Fitting a nanobody to ribosomal protein bS6

The surface our nanobody covers on bS6, a protein of the bacterial small ribosomal subunit, is a face of beta strands bordered by a loop and the C-terminal tail. It mixes hydrophobic side chains with charged ones.

The target sequence: MALFEHVLLLKQDLSSTDLSSELKNHEDTLKELHGNVVYKESWGLRNLAYPIKENKKAFYEFMNIEMPQENISQLNSKLNLNENVIRYLSIKVKSFGETPTLMNREKE

The starting nanobody: EVQLVESGGGLVQAGGSLGLSCSASGLSLRASPTGWYRQAPGKQREFVARIVFLLEPEYADTVKGRFTISRDNAKNTVYLQMNSLKPEDTAVYYCSSRFGSGREYWGQGTLVTVSS

Backbone model:
């Protein structure tokens, strides 16, 4: 089991219901790949540094996840096929940090 | 172990420019929110700029239009380009990166002095 800081950026035009469904589906995919979500945090709709797949904004979803490192390629393959996910990132870490993140604490 | 090392500070005349660097080891700056803060003598540390994966950079109102933050993922380095410097920009500049949701890493700081 490896630990990852994991980010999804989702299309700006998703409804709150569609966004919730996408996040649920992602959690189920992680479970199928023998992983789990340890913590999740929505950073809301954010301005992108440049347009991605014609989106100027994206829903930014931060997660702490656990999963076997060997399964990360399968996770990436599923994310690449998902039209609602415009970018993703997973960074292996040695330990998770404290919650909530600075992004949430600095929002007033 | 995680280390952040700032460099590029110095003395510059008002209206001048200076570029700061923050190099990281033991931590990837690609995903982690990373930013610059500054502290003038006798004052509280204040936010200057922050860069987050793929998001538009954020700036304090006092530096908007004059300062630019950027990241080089290959070098694992974050930069702060400071233009049109004012004496009020004199401070020790700190690089900070938050690993995950709790642990903050700070550099030792680099002094920027802006003379009139």
């Amino acid at each position: 089991m490896a630990l990852f800081e994991h980010v999804l950026l989702l299309k700006q035009d998703l409804s709150s219901t569609d966004l919730s469904s996408e996040l649920k589906n992602h959690e189920d995919t992680l479970k199928e790949l023998h992983g789990n979500v340890v913590y999740k945090e929505s950073w809301g709709l954010r301005n992108l540094a440049y347009p991605i797949k014609e989106n100027k904004k994206a829903f930014y979803e931060f997660m702490n996840i656990e999963m076997p490192q060997e399964n990360i390629s399968q996770l990436n393959s599923k994310l690449n096929l998902n039209e609602n996910v415009i970018r993703y990132l997973s960074i292996k870490v040695k330990s998770f940090g404290e919650t909530p993140t600075l992004m949430n604490r600095e929002k007033e | 172990e995680v280390q952040l090392v700032e460099s590029g500070g110095g003395l510059v005349q008002a209206g001048g420019s200076l570029g700061l660097s923050c190099s990281a080891s033991g931590l990837s700056l690609r995903a982690s929110p990373t930013g610059w803060y500054r502290q003038a003598p006798g004052k509280q540390r204040e936010f200057v700029a922050r860069i987050v994966f793929l998001l538009e950079p954020e700036y304090a109102d006092t530096v908007k239009g004059r300062f630019t933050i950027s990241r080089d993922n290959a070098k694992n380095t974050v930069y702060l380009q400071m233009n049109s410097l004012k004496p009020e920009d004199t401070a020790v500049y700190y690089c900070s990166s938050r690993f995950g949701s709790g642990r903050e890493y700070w550099g030792q700081g680099t002094l920027v002095t802006v003379s009139s």

Numbering runs sequentially along each chain and follows no antibody scheme. All structures and binding effects here are computed, and none has been tested by experiment. Each mutant is built from, and compared with, the best design so far, called the parent.

True or false: Phe53Trp in CDR2 would boost the binder's predicted affinity.

Result: True, predicted affinity goes up, and this mutant becomes the parent. Phenylalanine rests on target Leu89, while the larger indole also reaches Tyr88, although a backbone hydrogen bond to target Tyr60 is lost. Binder Ser101 gains hydrogen bonds to target Glu5, Asn64 and Gly97, so the benefit may extend beyond local packing.

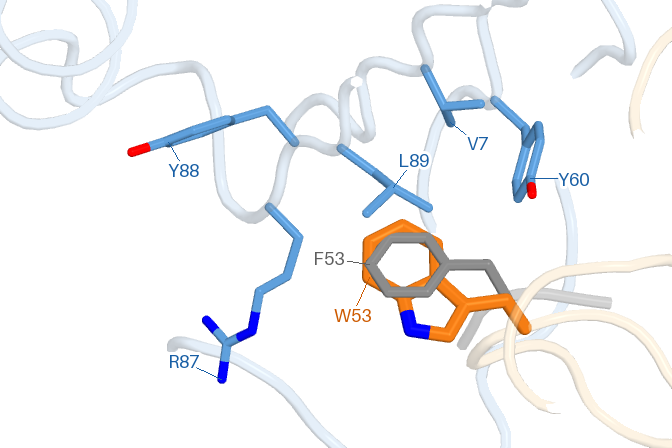
Phe53Trp near target Tyr60, Tyr88 and Leu89, with the old side chain gray, the new one orange and target residues blue. In every panel, a dashed line is a polar contact in that particular model; some don't hold up in repeat predictions, and the text doesn't count them.

Can you tell me whether Leu54Gly/Glu104Phe improves or worsens modelled binding?

Result: Neither; it looks neutral, and the parent stays. Glycine gives up packing against target Leu9, Tyr50, Ile52 and Arg87 but keeps the backbone bond to Ala49. Phenylalanine trades a salt bridge with target Arg105 for packing. The binder shifts, bringing its Pro33 and Val52 against target Trp43, which may offset the losses.

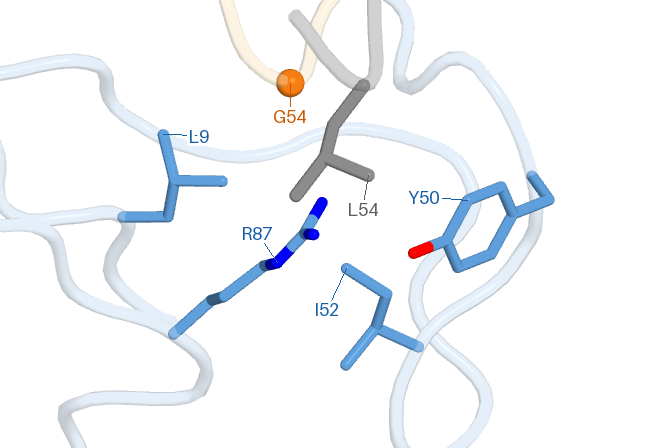
Leu54Gly with target Leu9, Tyr50, Ile52 and Arg87.

How would you characterise the impact of Glu58Ile/Phe99Trp on the bound state?

Result: Its predicted stability is essentially unaltered, so neither replacement is kept. Isoleucine removes both a salt bridge to target Arg46 and a like-charge approach to target Glu108, effects that may cancel. Tryptophan stays on target Glu5 and exchanges Ile91 for Val7.

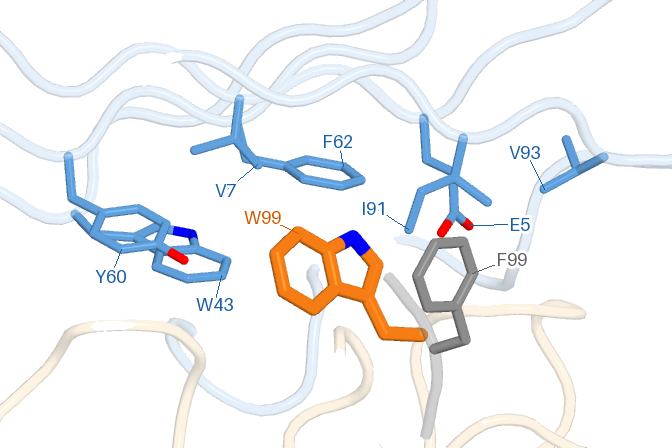
Phe99Trp with target Glu5, Val7 and Ile91.

Were the binder to carry Glu56Val/Arg98Gln, how would it fare?

Result: Likely on par with the parent, which we retain. Valine loses a side-chain hydrogen bond to target Asn47 but preserves the backbone pairing. Glutamine forfeits the salt bridge to target Glu98, yet removes a positive charge near target Arg105 and bonds to the backbone of target Leu102, plausibly an even trade.

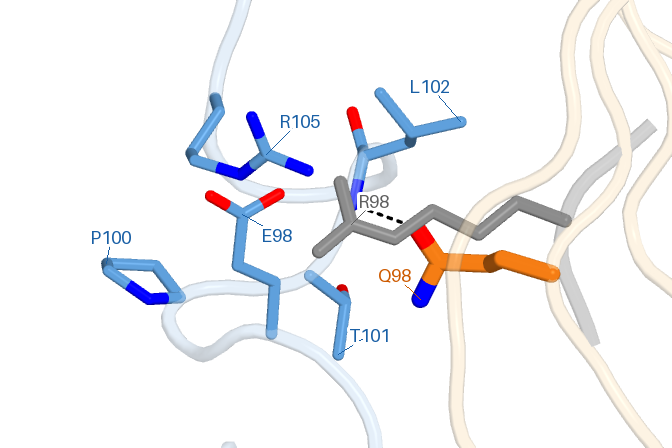
Arg98Gln with target Glu98, Thr101, Leu102 and Arg105.

True or false: Arg50Asp/Arg98Gln would raise predicted affinity.

Result: False; predicted affinity stays level, and the parent stands. Reversing the charge at binder position 50 swaps a salt bridge with target Glu106 for one with Lys107, while glutamine bonds to the tail's backbone. The tail offers both charges, which may explain its tolerance.

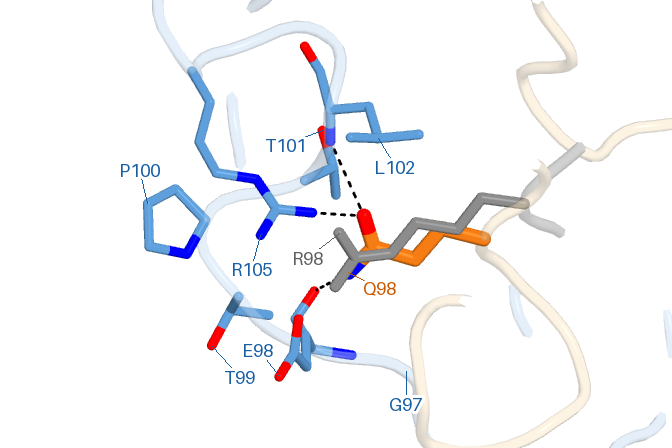
Arg98Gln with target Gly97, Glu98 and Leu102.

Does Leu55Tyr/Ser101Glu improve or worsen binding?

Result: It worsens predicted binding and is dropped. No reliable pose emerges, so we can reason only from the parent. There, Leu55 lies against target Arg46 and Tyr60, and Ser101 hydrogen-bonds to target Glu5. Tyrosine might crowd its site, or glutamate might repel Glu5; we cannot separate the two.

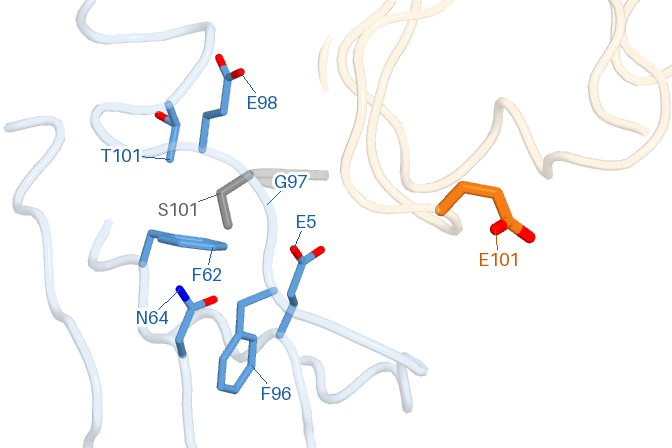
Ser101Glu laid onto the parent's pose, with target Glu5, Asn64, Gly97 and Glu98.

What impact would Pro33Glu have on the bound state?

Result: The modelled bound state is about as stable as before, and we keep proline. Proline only grazes target Leu102. Glutamate rests against target Met103, but binder Val52 loses its contact with that residue, suggesting no net gain.

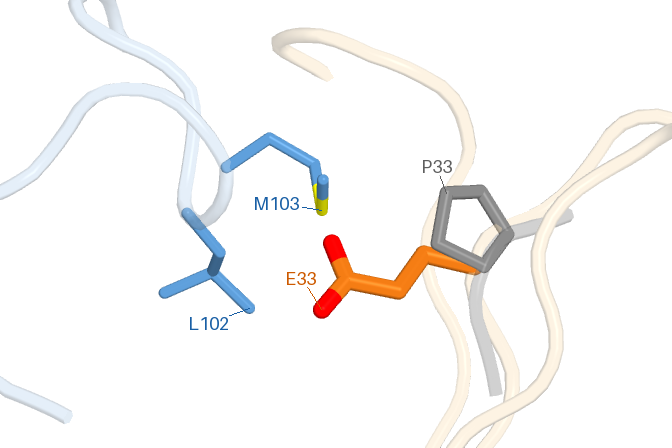
Pro33Glu with target Leu102 and Met103.

How would a binder carrying Leu55Lys/Glu58Ile fare?

Result: Likely far worse than the parent, so it is discarded. The model cannot place it reliably. In the parent, both replaced residues engage target Arg46; the mutant removes the acidic partner and puts a positive charge where leucine packed. Since Glu58Ile was tolerated in another pairing, suspicion falls on lysine or the combination.

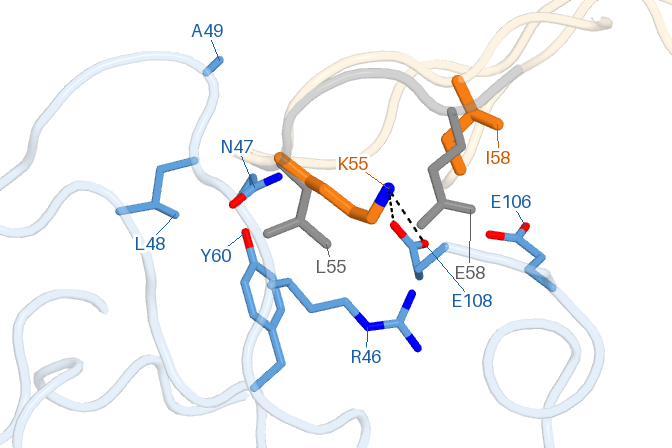
Leu55Lys/Glu58Ile with target Arg46, Tyr60 and Glu108.

True or false: Ser32Arg in CDR1 would boost predicted affinity.

Result: True, predicted affinity rises sharply, giving us a new parent. Serine has no steady contact. Arginine forms a salt bridge with target Glu5, lies against Phe62 and Gly97, and hydrogen-bonds to the backbone of Glu98. Its reach and charge apparently outweigh what is lost as the binder shifts, including the bridge from its Arg50 to target Glu106.

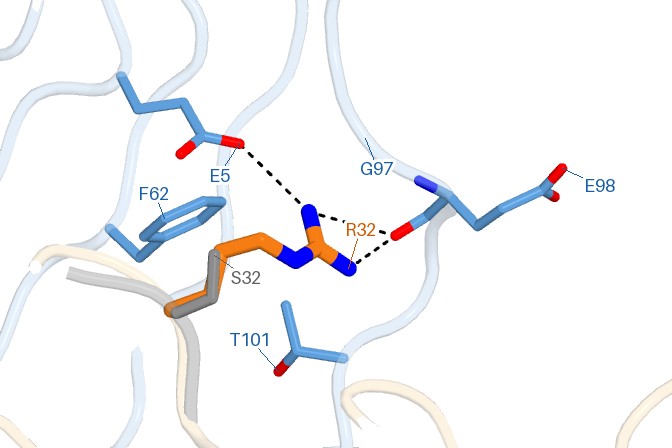
Ser32Arg with target Glu5, Phe62, Gly97 and Glu98, the old binder laid onto the new pose.

Can you tell me whether Leu55Asn/Arg98Ala improves or worsens binding?

Result: It greatly worsens predicted binding, and the parent stays. Asparagine still touches target Arg46 and Tyr60 and even adds hydrogen bonds, while alanine loses the salt bridge to target Glu98 and the pose shifts. Burying a polar amide may cost more than its bonds repay, though either replacement could be responsible.

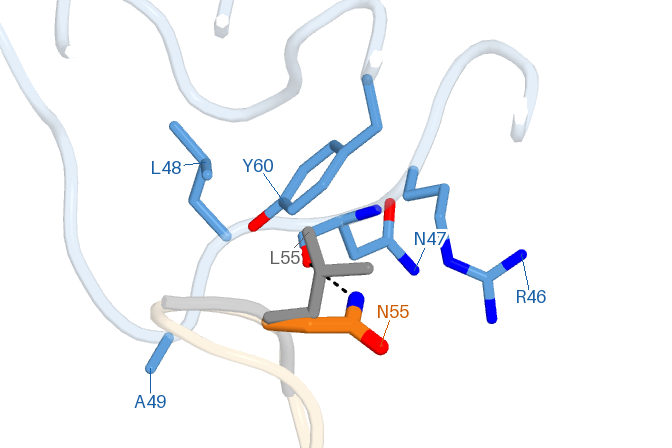
Leu55Asn with target Arg46, Asn47 and Tyr60.

How would you characterise the effect of Ala31Pro/Gly102Leu on the bound state?

Result: The bound state is predicted to be stabilised, and both replacements enter the parent. Where alanine only brushed the strands, proline settles against target Glu5 and Ile91. Leucine reaches target Tyr39, where glycine had no steady partner. Either added contact could help, even though the pose shifts and binder Arg32 keeps only its salt bridge.

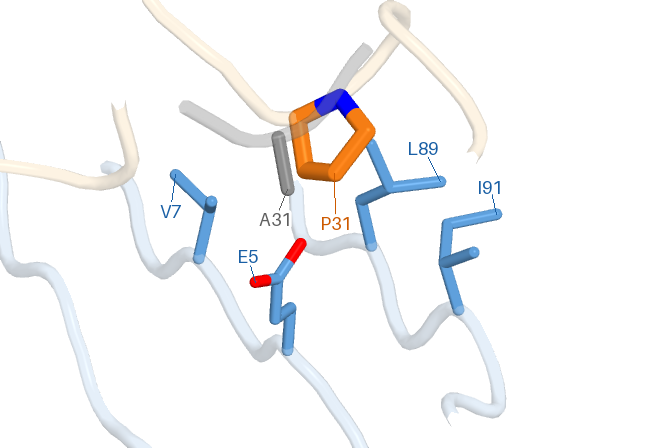
Ala31Pro with target Glu5, Val7, Leu89 and Ile91.

Were the binder to carry Leu102Phe, how would it fare?

Result: Likely worse than the parent, so leucine stays. Phenylalanine keeps target Tyr39 and adds Asn64, Phe96 and Pro100. The contacts do not explain the decline: touching more residues need not mean fitting better.

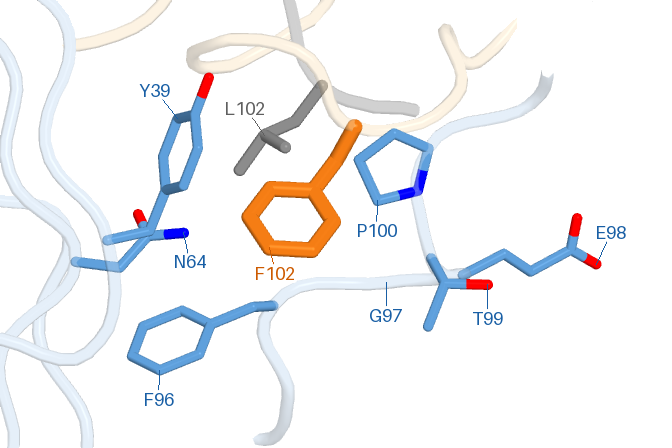
Leu102Phe with target Tyr39, Asn64, Phe96 and Pro100.

True or false: Val52Phe/Trp53Ile would raise predicted affinity.

Result: False; predicted affinity falls steeply, no dependable pose is found, and the pair is dropped. In the parent, Val52 sits against target Trp43 and Tyr60, while Trp53 spans target Val7, Leu9, Tyr88 and Leu89. Phenylalanine may overfill the first site, and isoleucine may underfill the second.

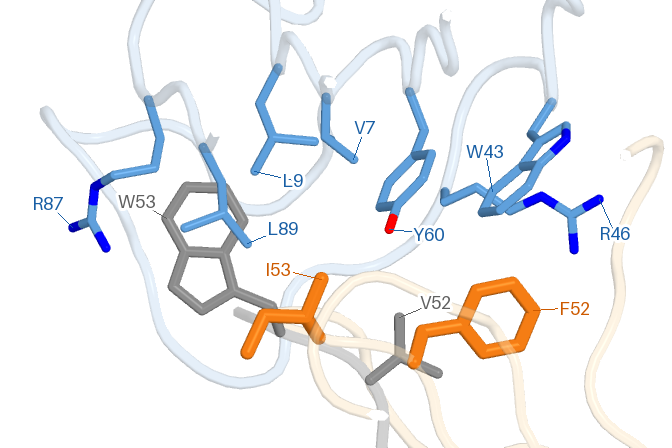
Val52Phe/Trp53Ile with target Val7, Leu9, Trp43, Tyr60 and Leu89.

Does Pro33Leu improve or worsen binding?

Result: Neither; the prediction is neutral, and proline remains. Leucine holds target Trp43 but lets go of Phe62. New contacts from binder Leu55 to target Trp43 and from binder Ser101 to target Tyr39 may compensate.

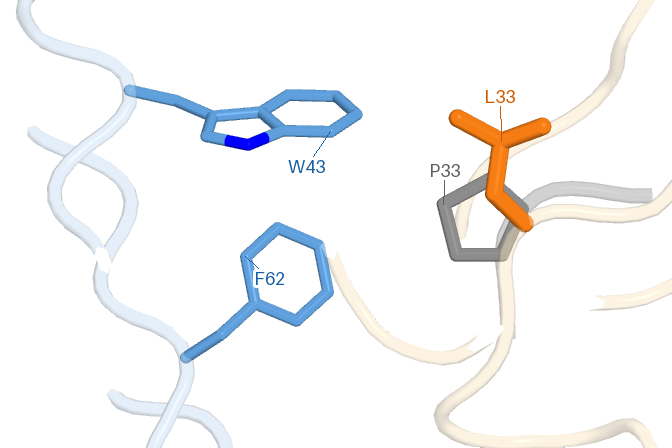
Pro33Leu with target Trp43 and Phe62.

What would Phe99Leu in CDR3 do to the bound state?

Result: The modelled bound state is strongly destabilised, so we keep phenylalanine. Its ring covers target Glu5, Val7, Phe62, Met63 and Asn64, whereas leucine retains only Phe62. Binder Ser101 also loses its backbone bond to target Glu41. With tryptophan tolerated in an earlier pair, this suggests that the site prefers a broad aromatic face.

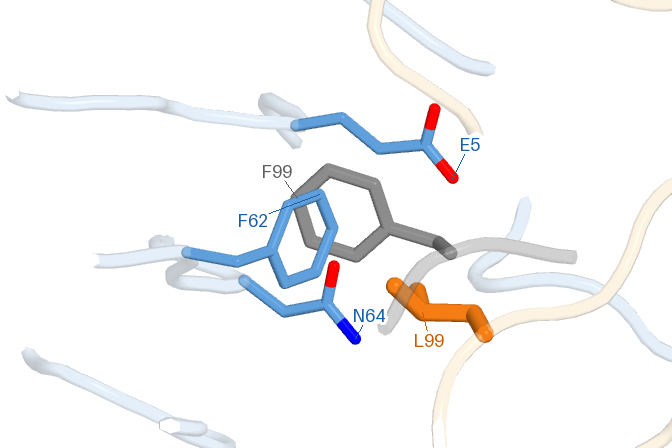
Phe99Leu with target Glu5, Phe62 and Asn64, the old binder laid onto the new pose.

How would a binder carrying Arg32Lys/Arg98Leu fare?

Result: Likely far worse than the parent, which stands. Lysine preserves the salt bridge to target Glu5, and leucine touches target Thr101 where arginine had no steady contact. However, the pose shifts, and binder Pro33, Trp53 and Phe99 lose target Phe62, Leu9 and Val7, respectively. That lost packing may be the cost, but neither replacement is isolated.

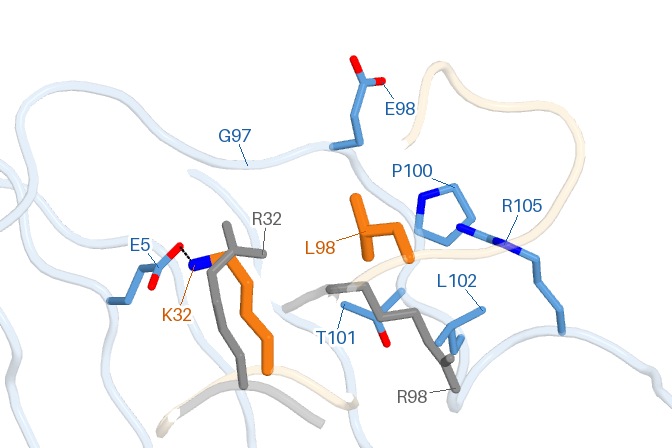
Arg32Lys/Arg98Leu with target Glu5, Glu98 and Thr101.

True or false: Arg30Ile/Glu104Ala would boost predicted affinity.

Result: True, predicted affinity goes up, and both are kept. Isoleucine, like arginine before it, rests on target Leu89, and may suit that hydrophobic partner better. Alanine removes an acid close to target Glu106, plausibly easing repulsion. Binder Trp53 also gains target Arg87, and binder Leu102 gains target Gly97 and Glu98. Neither replacement can claim the credit alone.

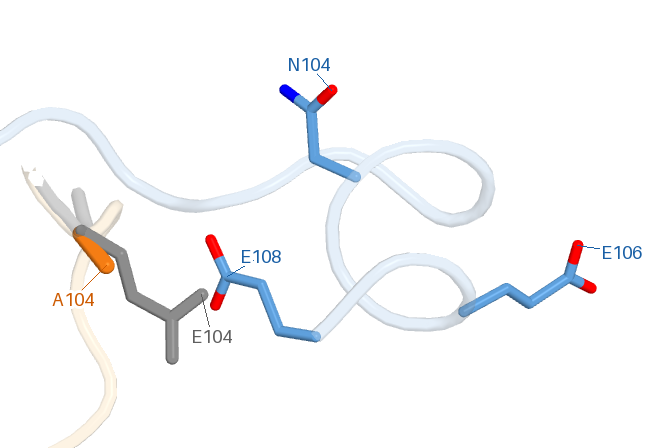
Glu104Ala with target Asn104, Glu106 and Glu108.

This mutant is the best design overall. It carries Arg30Ile/Ala31Pro/Ser32Arg/Phe53Trp/Gly102Leu/Glu104Ala, has a confidently modelled interface, and is predicted to bind far better than the starting nanobody.

Its sequence: EVQLVESGGGLVQAGGSLGLSCSASGLSLIPRPTGWYRQAPGKQREFVARIVWLLEPEYADTVKGRFTISRDNAKNTVYLQMNSLKPEDTAVYYCSSRFGSLRAYWGQGTLVTVSS

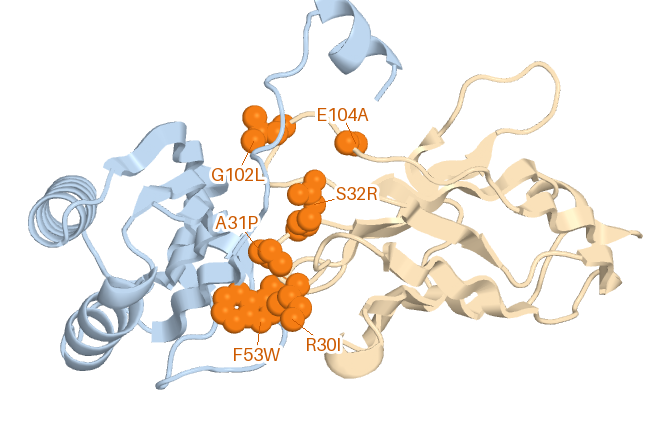
The final complex, with the target pale blue, the binder pale orange and side chains that differ from the start as orange spheres.

So what does this target want from a binder? The predictions favor broad aromatic cover of its strands: tryptophan at binder position 53 over target Val7, Leu9 and Leu89, and phenylalanine at 99 over target Val7 and Phe62. They favor arginine at 32, paired with target Glu5, and leucine at 55, against target Arg46 and Tyr60. Compact nonpolar residues at binder positions 30, 31, 52 and 102 complete the packing, though the evidence for these comes mostly from paired replacements. Binder positions 54 and 56 bond through their backbones to target Ala49 and Asn47 and appear more forgiving, as does position 33.

The predictions argue against leucine at binder position 99 and phenylalanine at 102. Less directly, they discourage replacing the binder's Leu55 or Arg32, enlarging position 52 while shrinking 53, and placing acids beside target Glu5 or Glu106.